Scientist: How does a small binder cover a strip of oily helical side chains while also satisfying the charged and polar groups along its edges? That is the problem posed by this site on an ESAT-6-like protein from Lactobacillaceae.

The target is: MTLIKMTPEQLRASATQYQRGSQSITEVLNQLTRTQQEIESDWQGHGFDRFNQEFQELSPKIRQFAELLEEINHKLNQSADAMDQTDQQIASQF

The starting design, a 64-residue minibinder, is: DDDEDDLSDEEEDELADAFAEIAEELVENGEMSPRSAAFLAYILYLAGNKRIAKKIYEAIKKLQ

A model of the two together, with the target as the first chain:
Amino acid sequence: MTLIKMTPEQLRASATQYQRGSQSITEVLNQLTRTQQEIESDWQGHGFDRFNQEFQELSPKIRQFAELLEEINHKLNQSADAMDQTDQQIASQF
Amino acid sequence: DDDEDDLSDEEEDELADAFAEIAEELVENGEMSPRSAAFLAYILYLAGNKRIAKKIYEAIKKLQ
């Protein structure tokens, strides 16, 4: 497997999928956070407190993964933009 | 054209492989625990991304 060159269109399509993945993760995590806060207000106990503590410890790592997907989205779009600028310069010659 | 914007089975598998590779690398580097990666897979399953969730889960099981 040698270098595979992607087109600007392929890079942007790939970038979109990373952004959609990030949004999906964040949306579900936000919904779970709200649900857990509602249960906490209605129900108290040592078992729930420990479950809630574990949820709060895990959630930041999941948000970090979503942020990495956003960084990949940004880098892929930057690469596509750079390729478009090069192609435009070549096309404008003659 | 709108139908072509939806992921094919092959494109979905490629996306799932990419997500799983990222999660596996983070676990191997110590930046994400296997427990956190399993939770990520659960989140993706709830979001409807079941192929992605399965591949992540299988990748982290292999590391344990």

Colleague: The complexes are computer models, so every binding outcome is a prediction rather than a measurement. The binder starts with its first two helices and nearby loops lying against the target's helices. Each mutant is compared with the parent, the best design so far.

Scientist: What does N to Y at position 49 do? That loop asparagine only grazes target S24.

Colleague: The modelled interaction gets weaker, so the parent stays. The mutant has no reliable placement on the target, leaving no contacts to explain why.

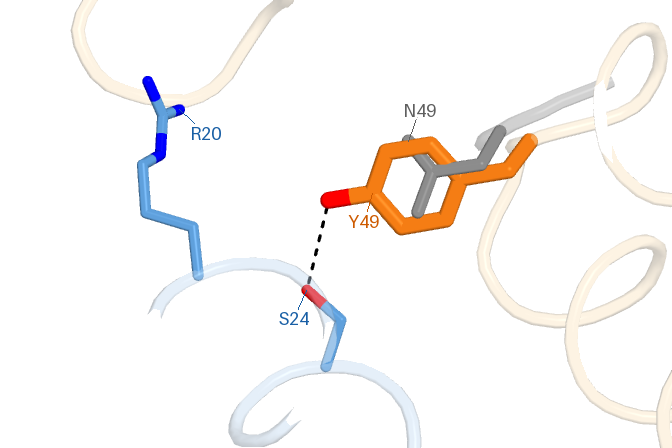
N to Y at position 49 near target R20 and S24, with the old side chain gray, the new one orange and target residues blue. Only one of the repeated predictions is pictured each time, with dashes for its possible hydrogen bonds; the description keeps to bonds found in a majority of the models.

Scientist: Suppose N to Y at position 49 comes with F to Y at position 19 and M to H at position 32. F19, in helix 1, touches target Y18, G21 and L69, and loop residue M32 touches target K61 and F65.

Colleague: The modelled interaction gets stronger, and this becomes the parent. Y19 lies against target Y18, F65 and L69 and hydrogen bonds to the backbone of target Q17. H32 bonds to the backbone of target K61, Y49 covers target G21, and binder L40 loses target I25. The new hydrogen bonds may anchor the binder, though no single mutation can take the credit.

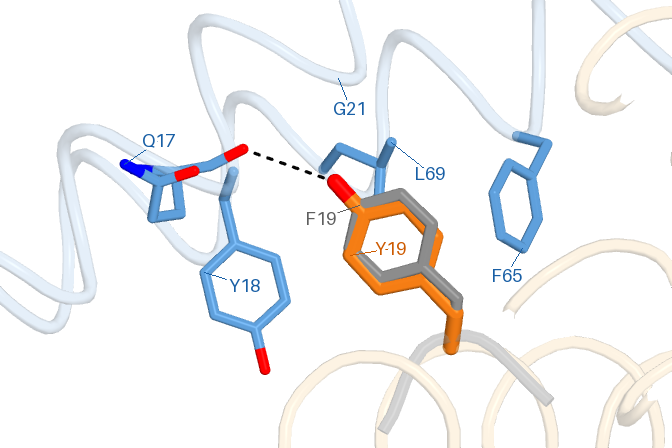
F to Y at position 19, with target Q17, Y18, G21, F65 and L69.

Scientist: What about Y to L at position 19, A to V at position 23 and E to L at position 31? Y19 has those contacts, A23 in helix 1 brushes target F65, and the loop backbone at E31 bonds to target K61.

Colleague: The modelled interaction is far weaker, with no dependable binding geometry. Leucine lacks the ring and hydroxyl of Y19, a plausible cause, though the other mutations may contribute.

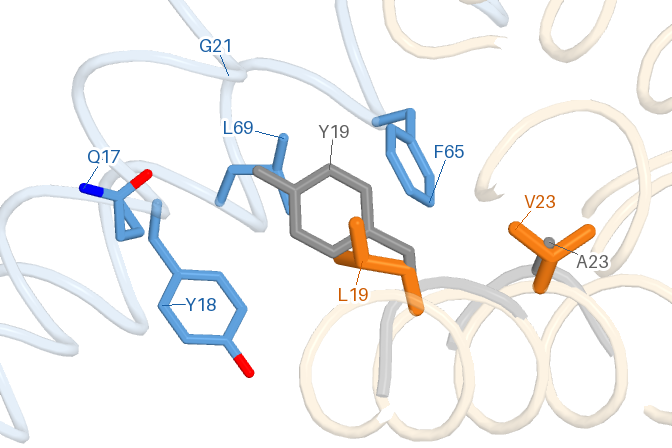
Y to L at position 19 and A to V at position 23, overlaid on the parent's pose near target Q17, Y18 and F65.

Scientist: And A to Q at position 18, A to M at position 23 and I to V at position 43? The helix 1 alanines skim target Y18 and F65 respectively, while I43 in helix 2 meets target I25, V28 and I62.

Colleague: Together they weaken the modelled interaction. Q18 bonds to target Y18, M23 presses on target F65, and binder F39 gains target L29. However, V43 no longer reaches target I62, and binder Y19 loses its hydrogen bond. Those losses seem to outweigh the gains.

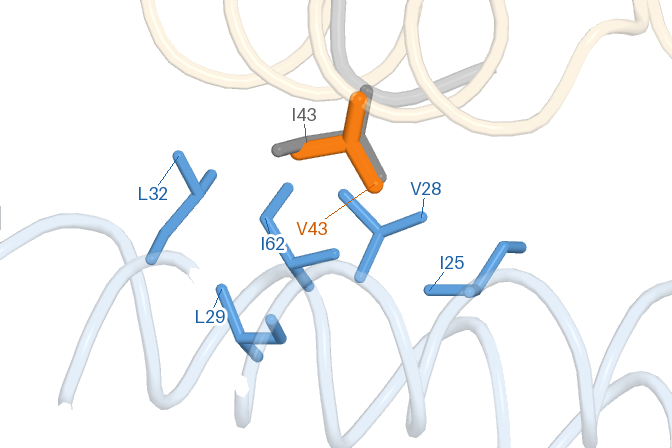
I to V at position 43, with target I25, V28 and I62.

Scientist: Take L to A at position 15, Y to R at position 19 and L to Y at position 26, all in helix 1. L15 and Y19 both contact target Q17 and Y18, and L26 rests on target L68.

Colleague: The modelled interaction gets much weaker, and the binder's position becomes uncertain. Shrinking L15 and putting a charge among oily side chains could each disrupt this face.

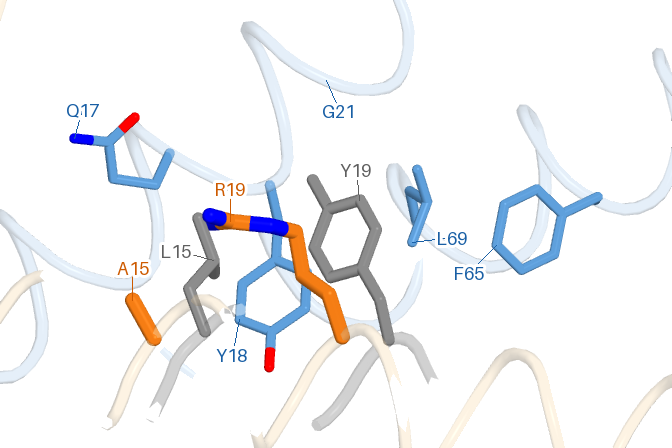
Y to R at position 19 and L to A at position 15, with target Q17, Y18 and L69.

Scientist: What of L to A at position 40 alone? This helix 2 leucine sits against target I62 and F65.

Colleague: That makes the modelled interaction far weaker, and no convincing complex forms. Alanine probably leaves a cavity in the middle of the hydrophobic interface.

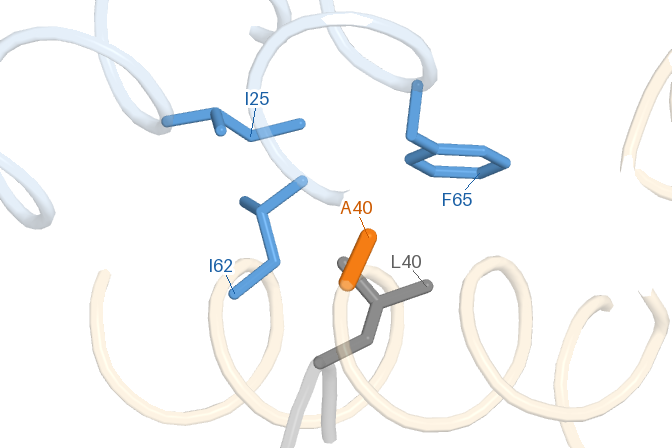
L to A at position 40, with target I25, I62 and F65.

Scientist: How about L to F at position 40, with A to G at position 23 and I to V at position 43? L40 and I43 share target I62, and A23 lightly touches target F65.

Colleague: The result is a much weaker modelled interaction, without a trustworthy pose. Phenylalanine may crowd the interface, glycine may loosen helix 1, and valine has less reach, but these effects cannot be separated.

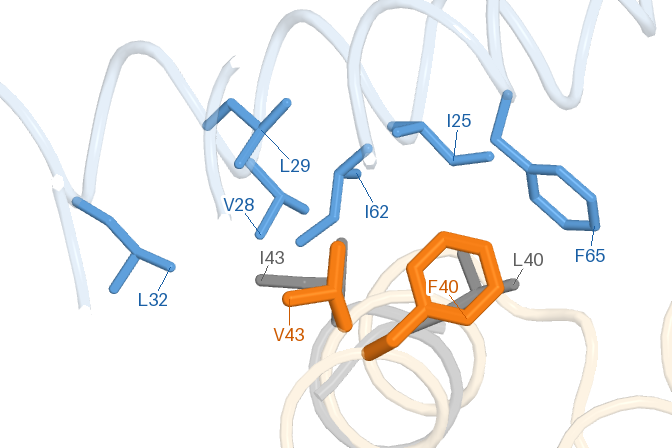
I to V at position 43 and L to F at position 40, with target I25, V28, I62 and F65.

Scientist: In helix 2, R35 forms a salt bridge with target E54. What follows from R to L at position 35?

Colleague: The modelled interaction weakens sharply, and the binder has no clear placement. Leucine can neither pair with the glutamate's charge nor hydrogen bond to it, which likely matters at this polar edge.

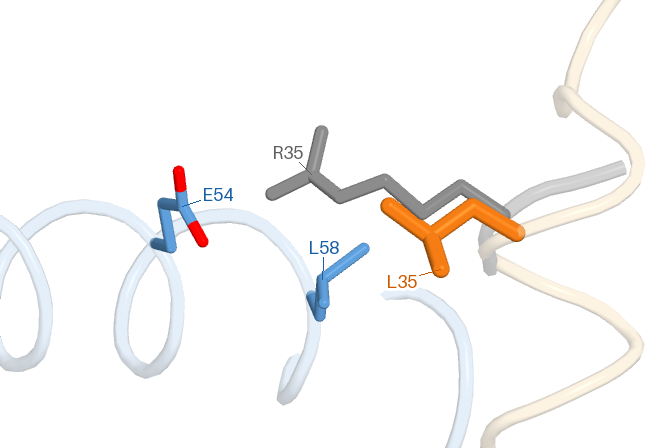
R to L at position 35, overlaid on the parent's pose beside target E54 and L58.

Scientist: Its neighbour S36 leans on target K61. What does S to A at position 36 do?

Colleague: It strengthens the modelled interaction and is carried forward. A36 touches the same lysine, so the contacts offer no explanation. Alanine favors helices and has no hydroxyl to strip of water, and either property might help.

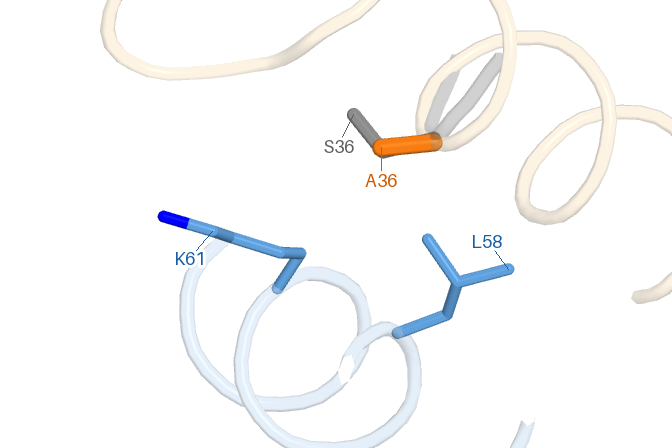
S to A at position 36, with target L58 and K61.

Scientist: Consider E to Y at position 10, Y to F at position 19 and A to I at position 47. E10 in helix 1 has no lasting target contact, Y19 bonds to target Q17, and A47 in helix 2 meets target S24.

Colleague: The modelled interaction gets far weaker, with no reliable arrangement. Phenylalanine cannot make the hydrogen bond, but the starting design accommodates it, so crowding by isoleucine at position 47 is also a suspect.

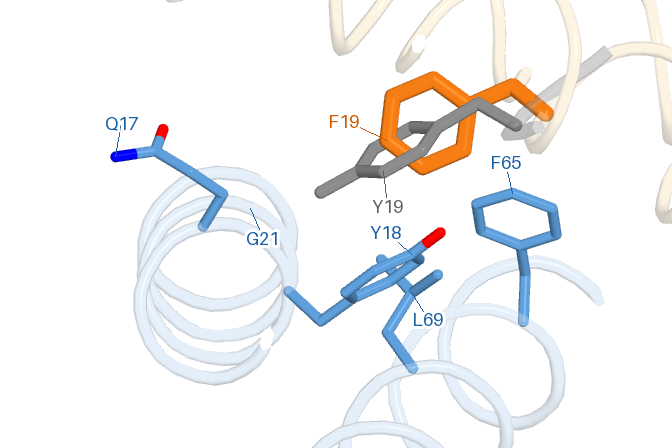
Y to F at position 19, overlaid on the parent's pose near target Q17, Y18 and F65.

Scientist: And A to L at position 23, H to W at position 32 and L to F at position 40? A23 grazes target F65, H32 bonds to target K61 and Q64, and L40 contacts target I62 and F65.

Colleague: This mutant has a much weaker modelled interaction and cannot be placed with confidence. All three side chains grow, so they may hold the surfaces apart.

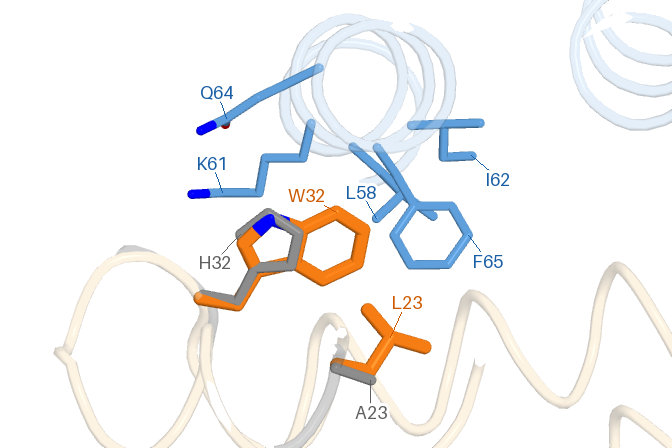
H to W at position 32 and A to L at position 23, with target K61, Q64 and F65.

Scientist: What about D to M at position 3, E to L at position 12 and A to S at position 18? Neither D3 in the opening loop nor E12 in helix 1 keeps a target contact, and A18 just reaches target Y18.

Colleague: The modelled interaction gets stronger, and all three enter the parent. S18 touches and hydrogen bonds to target Y18, and M3 lies on target R20, while L12 has no steady partner. Binder D6 gains a salt bridge to target R20, and binder Y49 a bond to the backbone of target G21. Together these probably secure the rim.

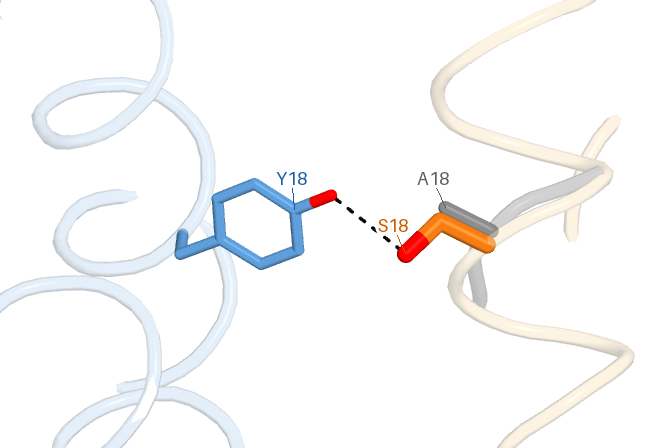
A to S at position 18, with target Y18.

Scientist: Next are L to K at position 7, F to Y at position 39 and L to K at position 40. Loop residue L7 touches target Q17, F39 in helix 2 nestles among target F55, L58 and I62, and L40 meets target I62 and F65.

Colleague: They leave the modelled interaction far weaker and the pose unresolved. Burying a charge at position 40 and a hydroxyl at position 39 is likely costly in such oily surroundings.

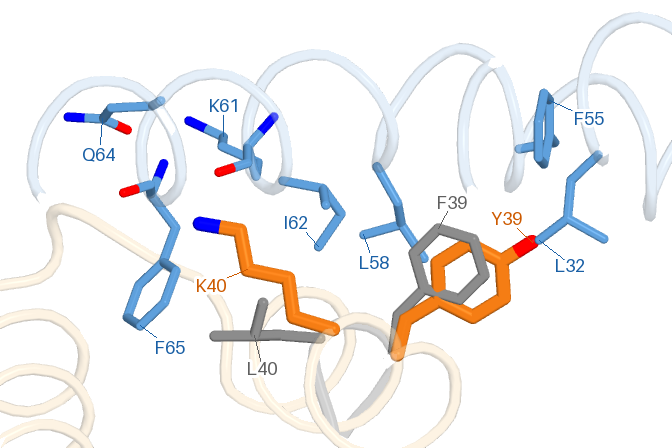
F to Y at position 39 and L to K at position 40, overlaid on the parent's pose near target F55, L58, I62 and F65.

Scientist: How do E to A at position 14, E to K at position 25 and K to G at position 50 fare? The glutamates are in helix 1 and the lysine in helix 3, none in steady contact with the target.

Colleague: A stronger modelled interaction makes this the parent. The new residues have no steady contacts either, so the interface does not explain it. Changes in the binder's charge balance or fold are possibilities.

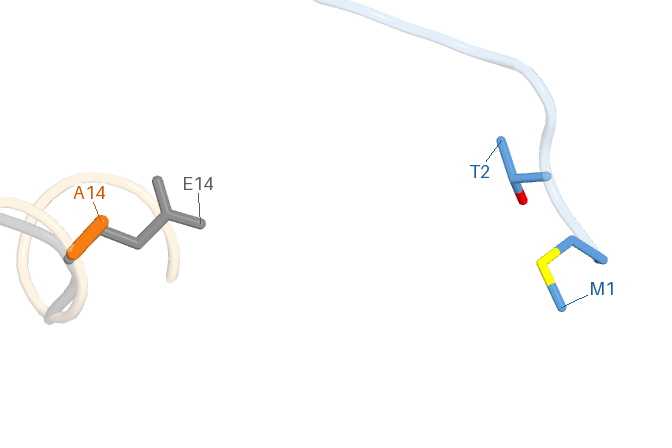
E to A at position 14, with target M1 and T2.

Scientist: Take L to Q at position 7, I to F at position 43 and A to S at position 47. L7 meets target Q17, I43 meets target I25, V28 and I62, and A47 meets target S24.

Colleague: The modelled interaction becomes much weaker, and no credible complex emerges. A ring may not fit the space isoleucine fills, and the other mutations make contact residues more polar.

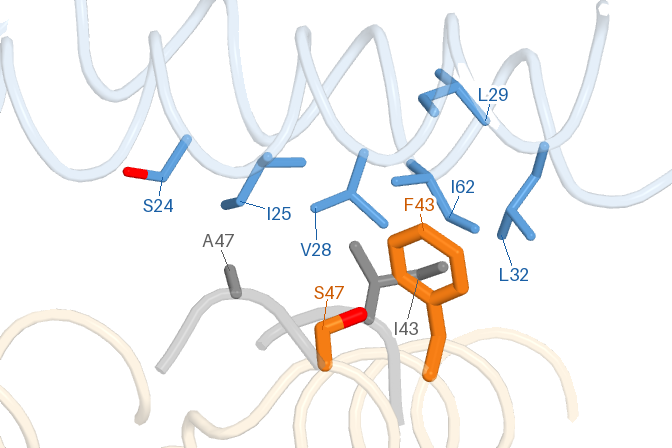
I to F at position 43 and A to S at position 47, with target S24, I25, V28 and I62.

Scientist: What does R to Y at position 35 do? In this parent, R35 rests against target E54.

Colleague: It greatly weakens the modelled interaction. Y35 only brushes target L58, and binder H32 loses its bond to target Q64. As with leucine, this suggests that a long, positive side chain suits the spot, even though this parent shows no salt bridge there.

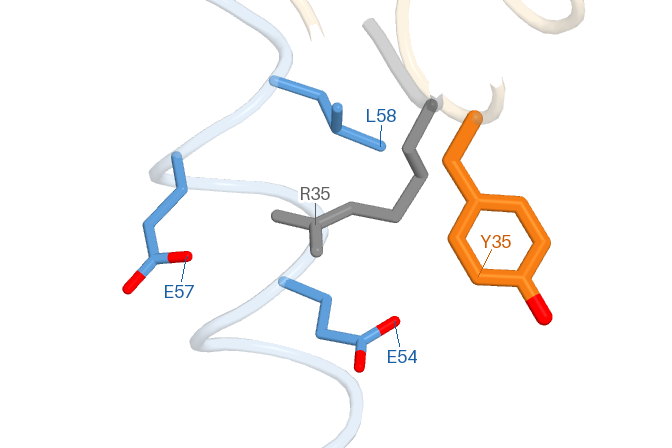
R to Y at position 35, with target E54, E57 and L58.

Scientist: Which design is best overall?

Colleague: The current parent, which has a confidently predicted interface and a far stronger modelled interaction than the start. It carries M3, L12, A14, S18, Y19, K25, H32, A36, Y49 and G50.

Its sequence is: DDMEDDLSDEELDALADSYAEIAEKLVENGEHSPRAAAFLAYILYLAGYGRIAKKIYEAIKKLQ

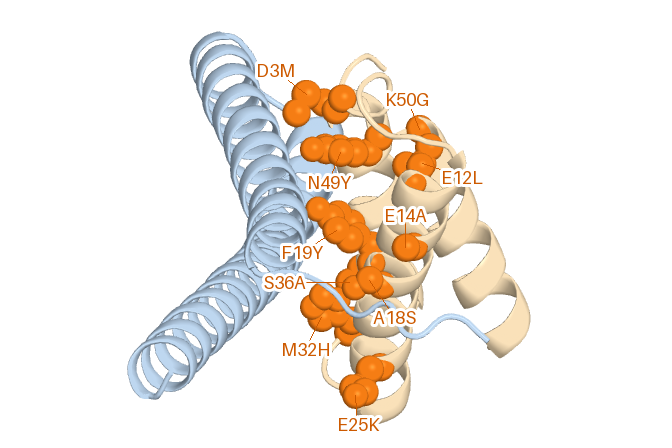
The final complex, with the target pale blue, the binder pale orange and side chains that differ from the start as orange spheres.

Scientist: So what does this target want from a binder?

Colleague: The predictions favor a closely fitted hydrophobic centre. Binder F39, L40 and I43 surround target I62, while L15, I22 and L26 extend the oily face along helix 1. The case for leucine at position 40 is the clearest, since alanine there is tested alone.

Around that centre, they favor arginine at position 35 beside target E54 and alanine at position 36 against target K61. They also favor hydrogen bonds from Y19 and H32 to the target's backbone and from S18 to target Y18, with M3 and D6 engaging target R20, though that evidence comes from combined mutations.

They disfavor shrinking L40 or exchanging R35 for leucine or tyrosine. Less certainly, they argue against charges at positions 19 and 40 and extra bulk at positions 23, 40, 43 and 47.